Edits to a minibinder against UPF0301 protein CBD21_02925

Target, bacterial UPF0301 protein CBD21_02925: MKNLSNSFLINMPHLNHDPIFGQSLIYICEHNKEGTMGLIINKPLKGNQNQDILKDFGLQNINENYNVYYGGPVSPEKGFILHDCSYKKNETMIIENTAGLSYSKDIINDIKSGNGPNQFRLIMGYSGWDAGQLEQELDNGDWIIMPSSKDLIFSKTHKDKWKIAISNFDVNFNKISGQSGLA

Starting binder: SVLRPVPLAKGWYVVANYERYDDGSEELLGIFVTDNIDVFAYINKDGKVIFGDKEAIKKAKEWVKEAVEEYRGRDEELARLAKIALDILNKIQ

Modelled complex:
């Protein structure tokens, strides 16, 4: 079975109205025989609570415009730092040469002192699939798999990441097959 | 791990979040407030707001009250889930 780590999952249109996963772009951080762990990367938390969450992590003074993201329904109280490869500690989960995933106090302290990663996102909760579950959902046609993009992971200004990702799929599909829509 | 959504007005949902154990038992963990595109809040079973906007939570509470009555006699599982969500929302300080 192909390792899907460092890929994007994009929900197919029939799931657009799913209350949790509708219009989700998911970055797969880990994929093995025991299951899959991913992070939704296109859903910033809404409202004035971003600053309360940043304060809870000790990051209240880093950037007044910083968005906190919703990563998925598992452990929604737990925060993760998804970051670029300019930063690495022993406990950092390295995702090929695209990103790192950290959540210790070490990265928080390094960010506060100016020694953190060049780009990062604070993400609350994660998306999880048990062994075989993602494969079954792929067989059911629930998701499209795509190569990841650092620009989409770390873009602050692209609220429409899902639409951009699906548009990139249409262009690539059309180049291969000539004229067709999404499968 | 087990998500049970209740449709509300204006395309919103409260989603009851459960942990399921190997023996088939389930434990309520909390509720999400969402509109398919965005997640506006998560409140744990004790009424602690883990994250969320006060205005979104207030709207959800009004609509959950309506949902309890909307589903009573029509869909008892949705009515039950709406009541669970309302009980959690009433615990918020």
């Amino acid at each position: 079975m192909k390792n899907l780590s460092n890929s994007f999952l994009i929900n197919m249109p029939h799931l657009n109205h799913d209350p949790i996963f509708g219009q989700s772009l998911i970055y797969i951080c880990e994929h093995n025989k025991e299951g899959t762990m991913g992070l939704i990367i296109n859903k910033p938390l809404k409202g004035n609570q971003n600053q309360d969450i940043l304060k809870d992590f000790g990051l209240q003074n880093i950037n007044e415009n910083y968005n906190v993201y919703y990563g998925g329904p598992v452990s929604p109280e737990k925060g993760f730092i998804l970051h670029d490869c300019s930063y690495k500690k022993n406990e950092t989960m390295i995702i090929e040469n695209t990103a790192g995933l950290s959540y210790s106090k070490d990265i928080i302290n390094d960010i506060k002192s100016g020694n953190g990663p060049n780009q990062f996102r604070l993400i609350m909760g994660y998306s999880g699939w048990d062994a075989g579950q993602l494969e079954q959902e792929l067989d059911n046609g629930d998701w499209i798999i795509m190569p990841s993009s650092k620009d989409l992971i770390f873009s602050k200004t692209h609220k429409d990441k899902w639409k951009i990702a699906i548009s990139n799929f249409d262009v690539n599909f059309n180049k291969i097959s000539g004229q067709s829509g999404l499968a | 791990s087990v998500l049970r959504p209740v449709p509300l007005a204006k395309g919103w949902y409260v989603v009851a979040n459960y942990e399921r154990y190997d023996d088939g038992s389930e434990e309520l963990l909390g509720i999400f407030v969402t509109d398919n595109i965005d997640v506006f809040a998560y409140i744990n079973k004790d009424g602690k707001v883990i994250f969320g906007d006060k205005e979104a939570i207030k709207k959800a509470k009004e609509w959950v009250k309506e949902a309890v009555e909307e589903y009573r006699g029509r869909d008892e599982e949705l009515a039950r889930l709406a009541k669970i969500a309302l009980d959690i929302l009433n615990k918020i300080q």

All structures and binding effects described here are predicted by computation, and none has been measured.

1. The candidate p.Leu3Ile/p.Asn36Tyr/p.Tyr42Met is computed to be strongly unfavorable against the starting design, the first baseline. Originally, Leu3 in binder strand 1 packs against target Ile20 and Pro73, loop residue Asn36 against target His17, and Tyr42 in strand 4 against target Pro76. The edited binder cannot be placed reliably, and no single edit can be blamed.

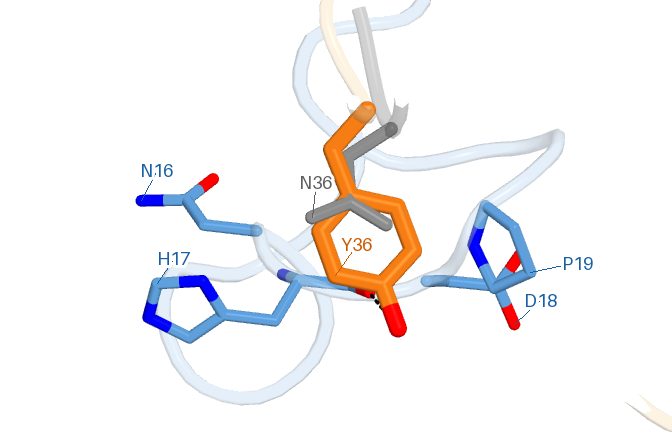
The edit p.Asn36Tyr near target Asn16, His17, Asp18 and Pro19, with the old side chain gray, the new one orange and target residues blue. These views use one predicted model apiece and draw its polar contacts as dashes; the text goes by what most predictions agree on, which may be fewer bonds.

2. With p.Val15Ala/p.Phe51Tyr/p.Gly52Ala, predicted affinity falls sharply. In the baseline, Val15 in strand 2 only grazes target Pro19 and Ile20. In strand 5, Phe51 lies against target Leu45, Ile53 and Tyr70, and the Gly52 backbone hydrogen-bonds to target Gln49. No dependable complex emerges to show which change matters.

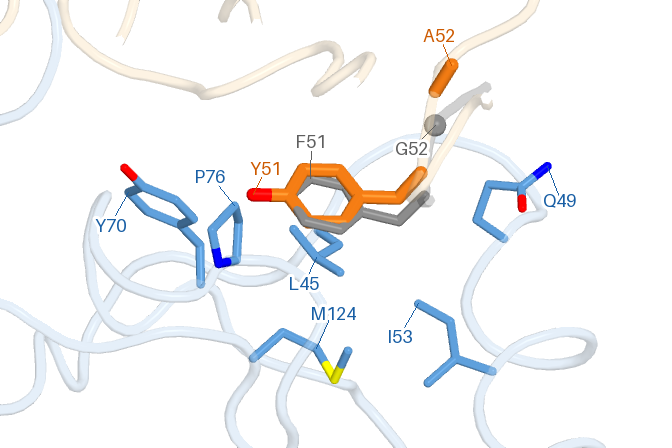
The edits p.Phe51Tyr/p.Gly52Ala with target Leu45, Gln49, Ile53 and Tyr70.

3. The combination p.Tyr13Trp/p.Phe40Tyr/p.Asp87Glu is expected to enhance affinity and becomes the baseline. Trp13 in strand 2 retains the contact with target Pro19. Tyr40 in strand 4 still packs against target Lys46 and adds a hydrogen bond to target Gln49, through its backbone rather than its new hydroxyl. Position 87, in helix 2, makes no lasting contact before or after. Binder Val15 now packs on target Pro19, and binder Val39 pairs backbones with target Lys46. Binder Phe51 trades target Tyr70 for Gln49, and binder Asn36 leaves target His17. Better backbone pairing may underlie the gain, but no edit is isolated.

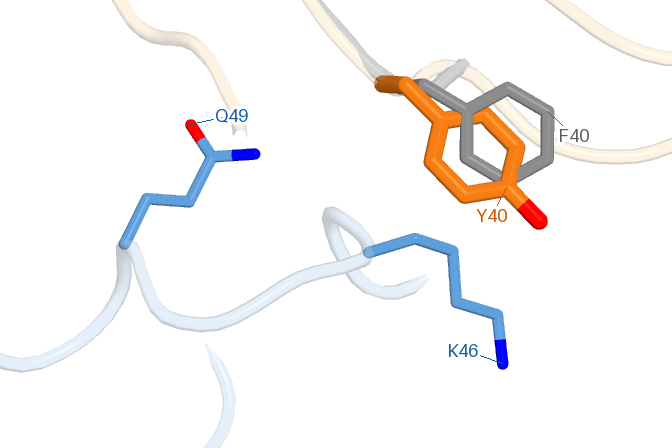
The edit p.Phe40Tyr with target Lys46 and Gln49.

4. The pair p.Pro5Ala/p.Phe32Met is far inferior by the score. Baseline Pro5 in strand 1 rests on target Pro19, while Phe32 in strand 3 spans target Ile20, Tyr70, Pro73 and Pro76. Both edits remove a ring from a nonpolar contact, which may explain why the binding mode becomes uncertain.

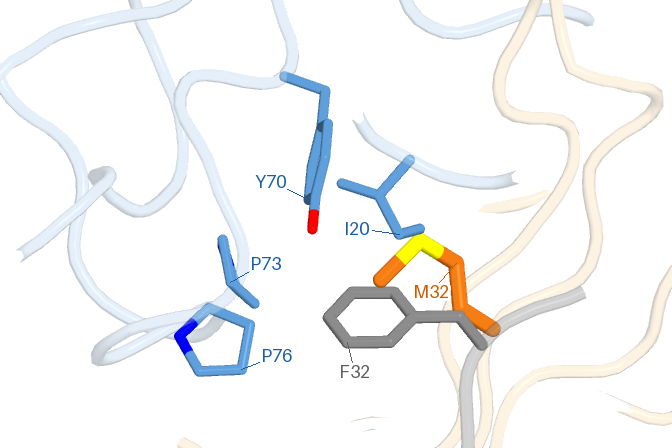
The edit p.Phe32Met with target Ile20, Tyr70, Pro73 and Pro76.

5. Predicted affinity drops steeply for p.Leu3Ser/p.Phe51Met/p.Asp53Leu. The edits replace the binder leucine against target Ile20 and Pro73, the ring against target Leu45, Gln49, Ile53 and Pro76, and a loop aspartate that touches target Gly47 and hydrogen-bonds to the target Asn48 backbone. Serine offers little nonpolar surface and leucine has no side-chain hydrogen bonding, but without a credible complex these explanations remain tentative.

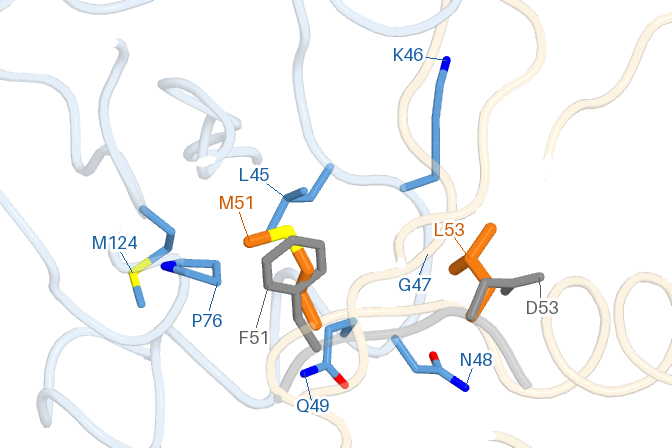
The edits p.Phe51Met/p.Asp53Leu with target Leu45 through Gln49, Pro76 and Met124.

6. The single edit p.Asn17Gln is computed to be unfavorable. Asn17 in strand 2 only brushes target Pro73, whereas the longer glutamine hydrogen-bonds to its backbone. However, the backbone bond between binder Val39 and target Lys46 disappears, so the extra reach may cost a good fit elsewhere.

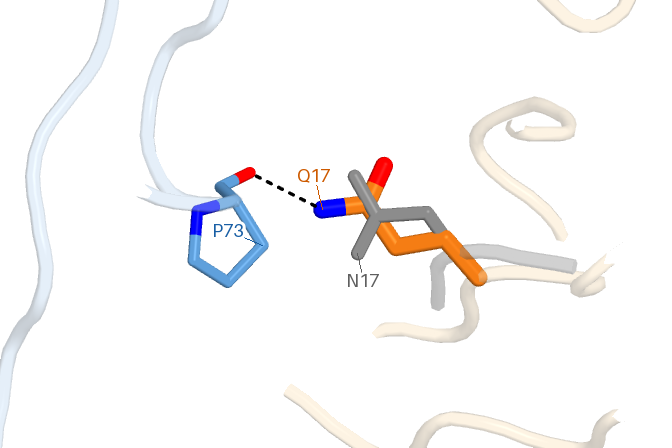
The edit p.Asn17Gln beside target Pro73.

7. With p.Thr34Arg, predicted affinity is essentially unchanged, and the baseline stands. Thr34 in strand 3 packs on target Pro19 and hydrogen-bonds to its backbone. Arginine extends both interactions to target Ile20 but brings a positive charge close to target Lys43. Binder Val15 also loses target Pro19, and binder Phe32 loses target Ile20. The gains and costs appear to cancel.

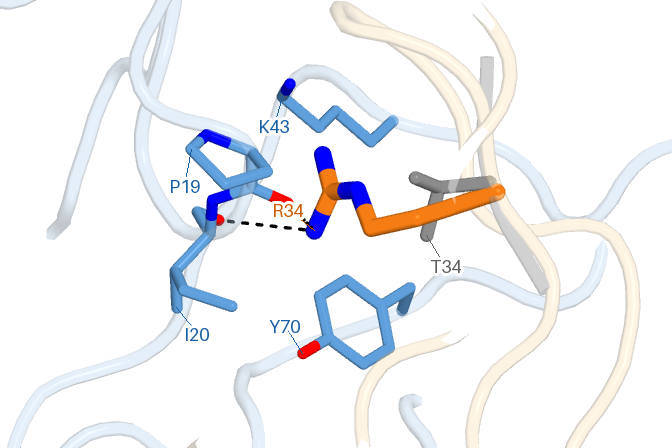
The edit p.Thr34Arg with target Pro19, Ile20, Lys43 and Tyr70.

8. On its own, p.Val15Ala is expected to reduce affinity greatly. Baseline Val15 packs against target Pro19 and Ile20, and alanine maintains neither contact. Binder Tyr40 and Phe51 also lose their hold on target Gln49, although Phe51 regains target Tyr70. Valine's two methyl groups probably fill a space that helps seat the whole binder.

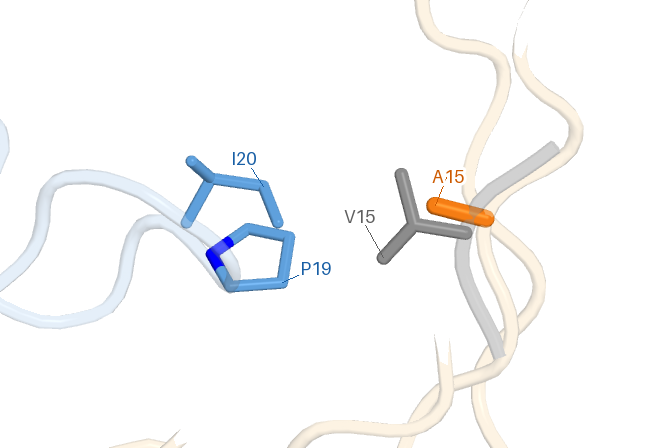
The edit p.Val15Ala with target Pro19 and Ile20.

9. The edit p.Phe32Trp is computed to be highly unfavorable. Phenylalanine fits against target Ile20, Tyr70, Pro73 and Pro76, but tryptophan yields no trustworthy complex. The fused rings are plausibly too large for this site.

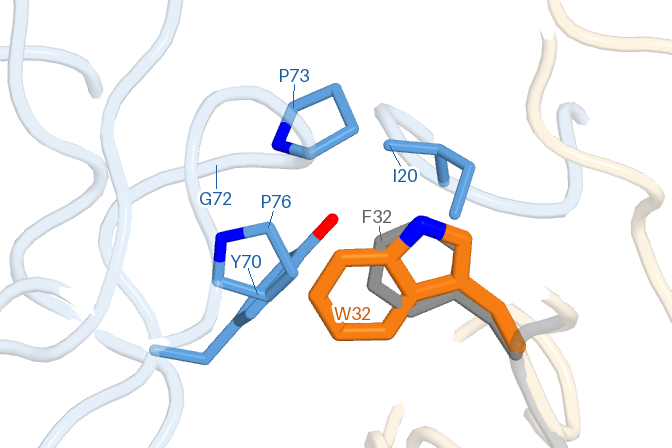
The edit p.Phe32Trp with target Ile20, Tyr70, Gly72, Pro73 and Pro76.

10. The candidate p.Leu3Met/p.Phe51Tyr/p.Gly52Ala is inferior by the score. Met3 keeps target Pro73 but loses Ile20. Tyr51 keeps target Leu45, Gln49 and Ile53 but loses Pro76. Ala52 lacks glycine's backbone bond to target Gln49, and binder Val39 and Tyr40 lose their backbone bonds too. New contacts of binder Asn36 with target Asn16 and His17, and a salt bridge from binder Asp38 to target Lys46, apparently fail to compensate.

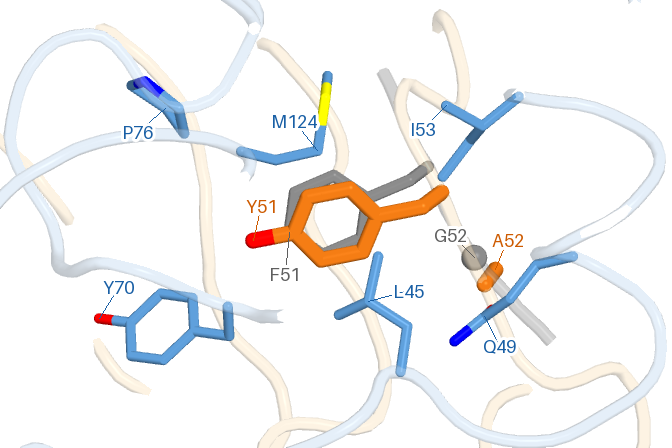
The edits p.Phe51Tyr/p.Gly52Ala with target Leu45, Gln49, Ile53, Tyr70, Pro76 and Met124.

11. Under p.Leu3Phe/p.Val15Lys, predicted affinity falls by a wide margin. Both original side chains touch target Ile20, with Leu3 also reaching target Pro73 and Val15 target Pro19. Added bulk or a charge may disrupt this nonpolar cluster, although the modelled placement is too uncertain to tell.

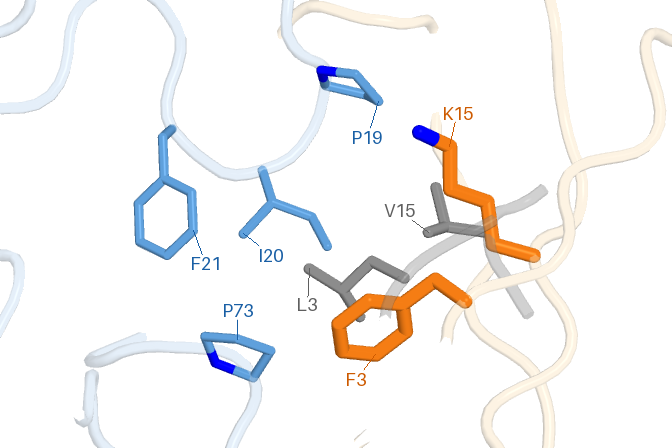
The edits p.Leu3Phe/p.Val15Lys with target Pro19, Ile20, Phe21 and Pro73.

12. The edit p.Asn36Asp is computed to be favorable and is carried forward. The loop asparagine only skims target Asn16 and Asp18, while aspartate packs against target His17 and hydrogen-bonds to it. A carboxylate is a good partner for histidine, which likely explains the gain. The backbone bond from binder Val39 to target Lys46 lapses here too, so that loss alone cannot account for candidate 6.

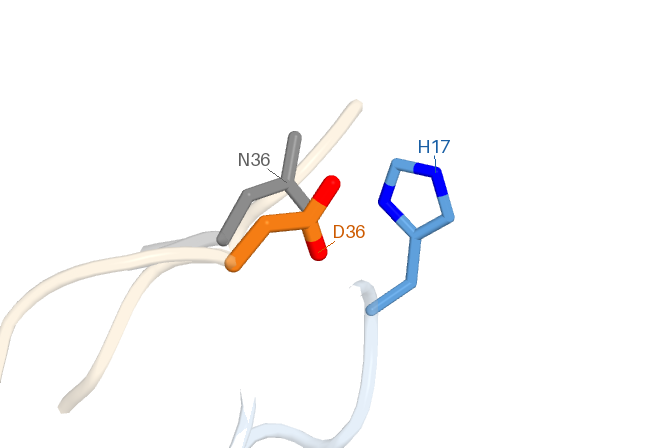
The edit p.Asn36Asp beside target His17.

13. With p.Phe32His/p.Ile37Asn, predicted affinity rises, giving a new baseline. His32 preserves packing on target Ile20, Tyr70 and Pro73, gives up Pro76, and adds a hydrogen bond to Tyr70. Loop residue 37 keeps its backbone bond to target Lys43 and shifts its packing from target Gln23 to Gly22. Its new amide also bonds to the backbone of target Asn16 and Asp18. Binder Leu3, Asn17 and Val39 gain contacts with target Phe21, Pro73 and Leu45, respectively, while binder Thr34 leaves target Pro19 and binder Asp36 loses its hydrogen bond to target His17. Both new side chains seem to satisfy nearby polar groups, though their contributions cannot be separated.

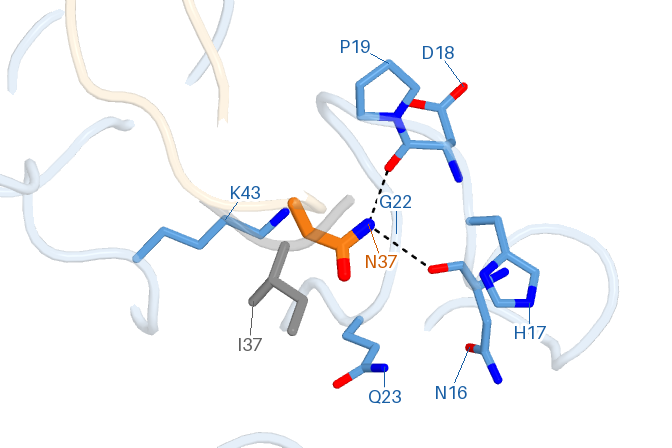
The edit p.Ile37Asn with target Asn16 through Pro19, Gly22, Gln23 and Lys43.

14. The set p.Val15Ile/p.Val39Lys/p.Asp53Glu is expected to reduce affinity substantially. Ile15 retains target Pro19 and Ile20. In strand 4, Val39 packs on target Leu45 and Tyr70 and, in this baseline, again pairs backbones with target Lys46; lysine does neither. Glu53 adds packing on target Lys46 and moves its hydrogen bond from the backbone of target Asn48 to that of Gly47. Binder Leu3 and Pro5 withdraw from target residues 19–21, despite gains at binder His32 and Tyr40. Lys39 is a plausible cause, but it is not tested alone.

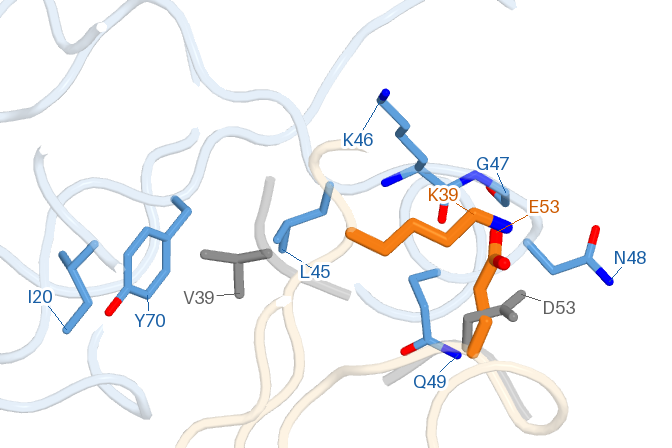
The edits p.Val39Lys/p.Asp53Glu with target Ile20, Leu45 through Gln49, and Tyr70.

15. The candidate p.Asp38Trp/p.Tyr42Ile/p.Ile50Asn is markedly inferior by the score. In strand 4, Trp38 extends aspartate's contact with target Lys46 to Pro44, Leu45 and His158, and Ile42 adds target Tyr70 to the existing Pro76 contact. In strand 5, Asn50 largely loses isoleucine's packing on target Glu77. Binder Val39 gains a backbone bond to target Pro44, while binder Asn37 loses target Asn16, Asp18 and Gly22. The added packing may displace the binder's polar anchor.

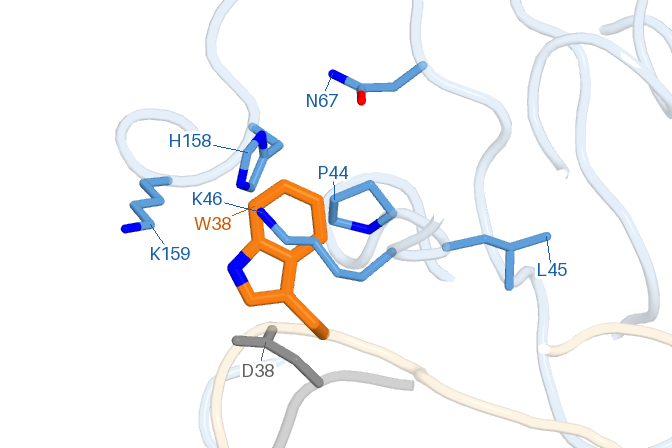
The edit p.Asp38Trp with target Pro44, Leu45, Lys46 and His158.

The best design is candidate 13, which carries p.Tyr13Trp/p.Phe32His/p.Asn36Asp/p.Ile37Asn/p.Phe40Tyr/p.Asp87Glu. It is computed to be far superior to the start, with a confidently modelled interface.

Final binder: SVLRPVPLAKGWWVVANYERYDDGSEELLGIHVTDDNDVYAYINKDGKVIFGDKEAIKKAKEWVKEAVEEYRGRDEELARLAKIALEILNKIQ

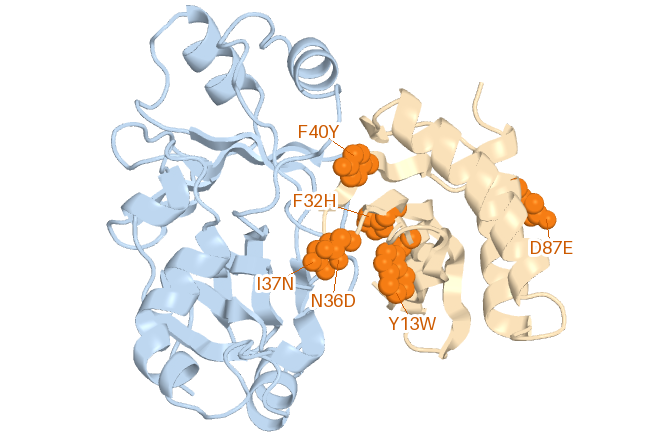
The final complex, with the target pale blue, the binder pale orange and side chains that differ from the start as orange spheres.

The predictions favor close nonpolar packing over target Pro19, Ile20 and Pro73, supplied by binder Leu3, Pro5, Trp13 and Val15, with the clearest evidence for Val15. Binder position 32 suits a single ring, and histidine there also bonds to target Tyr70. The binder loop favors short polar residues, Asp36 and Asn37, facing target residues 16–18. Along target residues 45–49, the preferred design makes backbone bonds through binder Val39, Tyr40 and Gly52, with Phe51 providing a hydrophobic anchor and Asp53 a short hydrogen-bonding side chain. Much of this rests on grouped edits.

The predictions argue directly against alanine at binder position 15, tryptophan at 32 and glutamine at 17. Less directly, they discourage lysine at the nonpolar positions 15 and 39, and bulk that adds contacts at the expense of existing hydrogen bonds.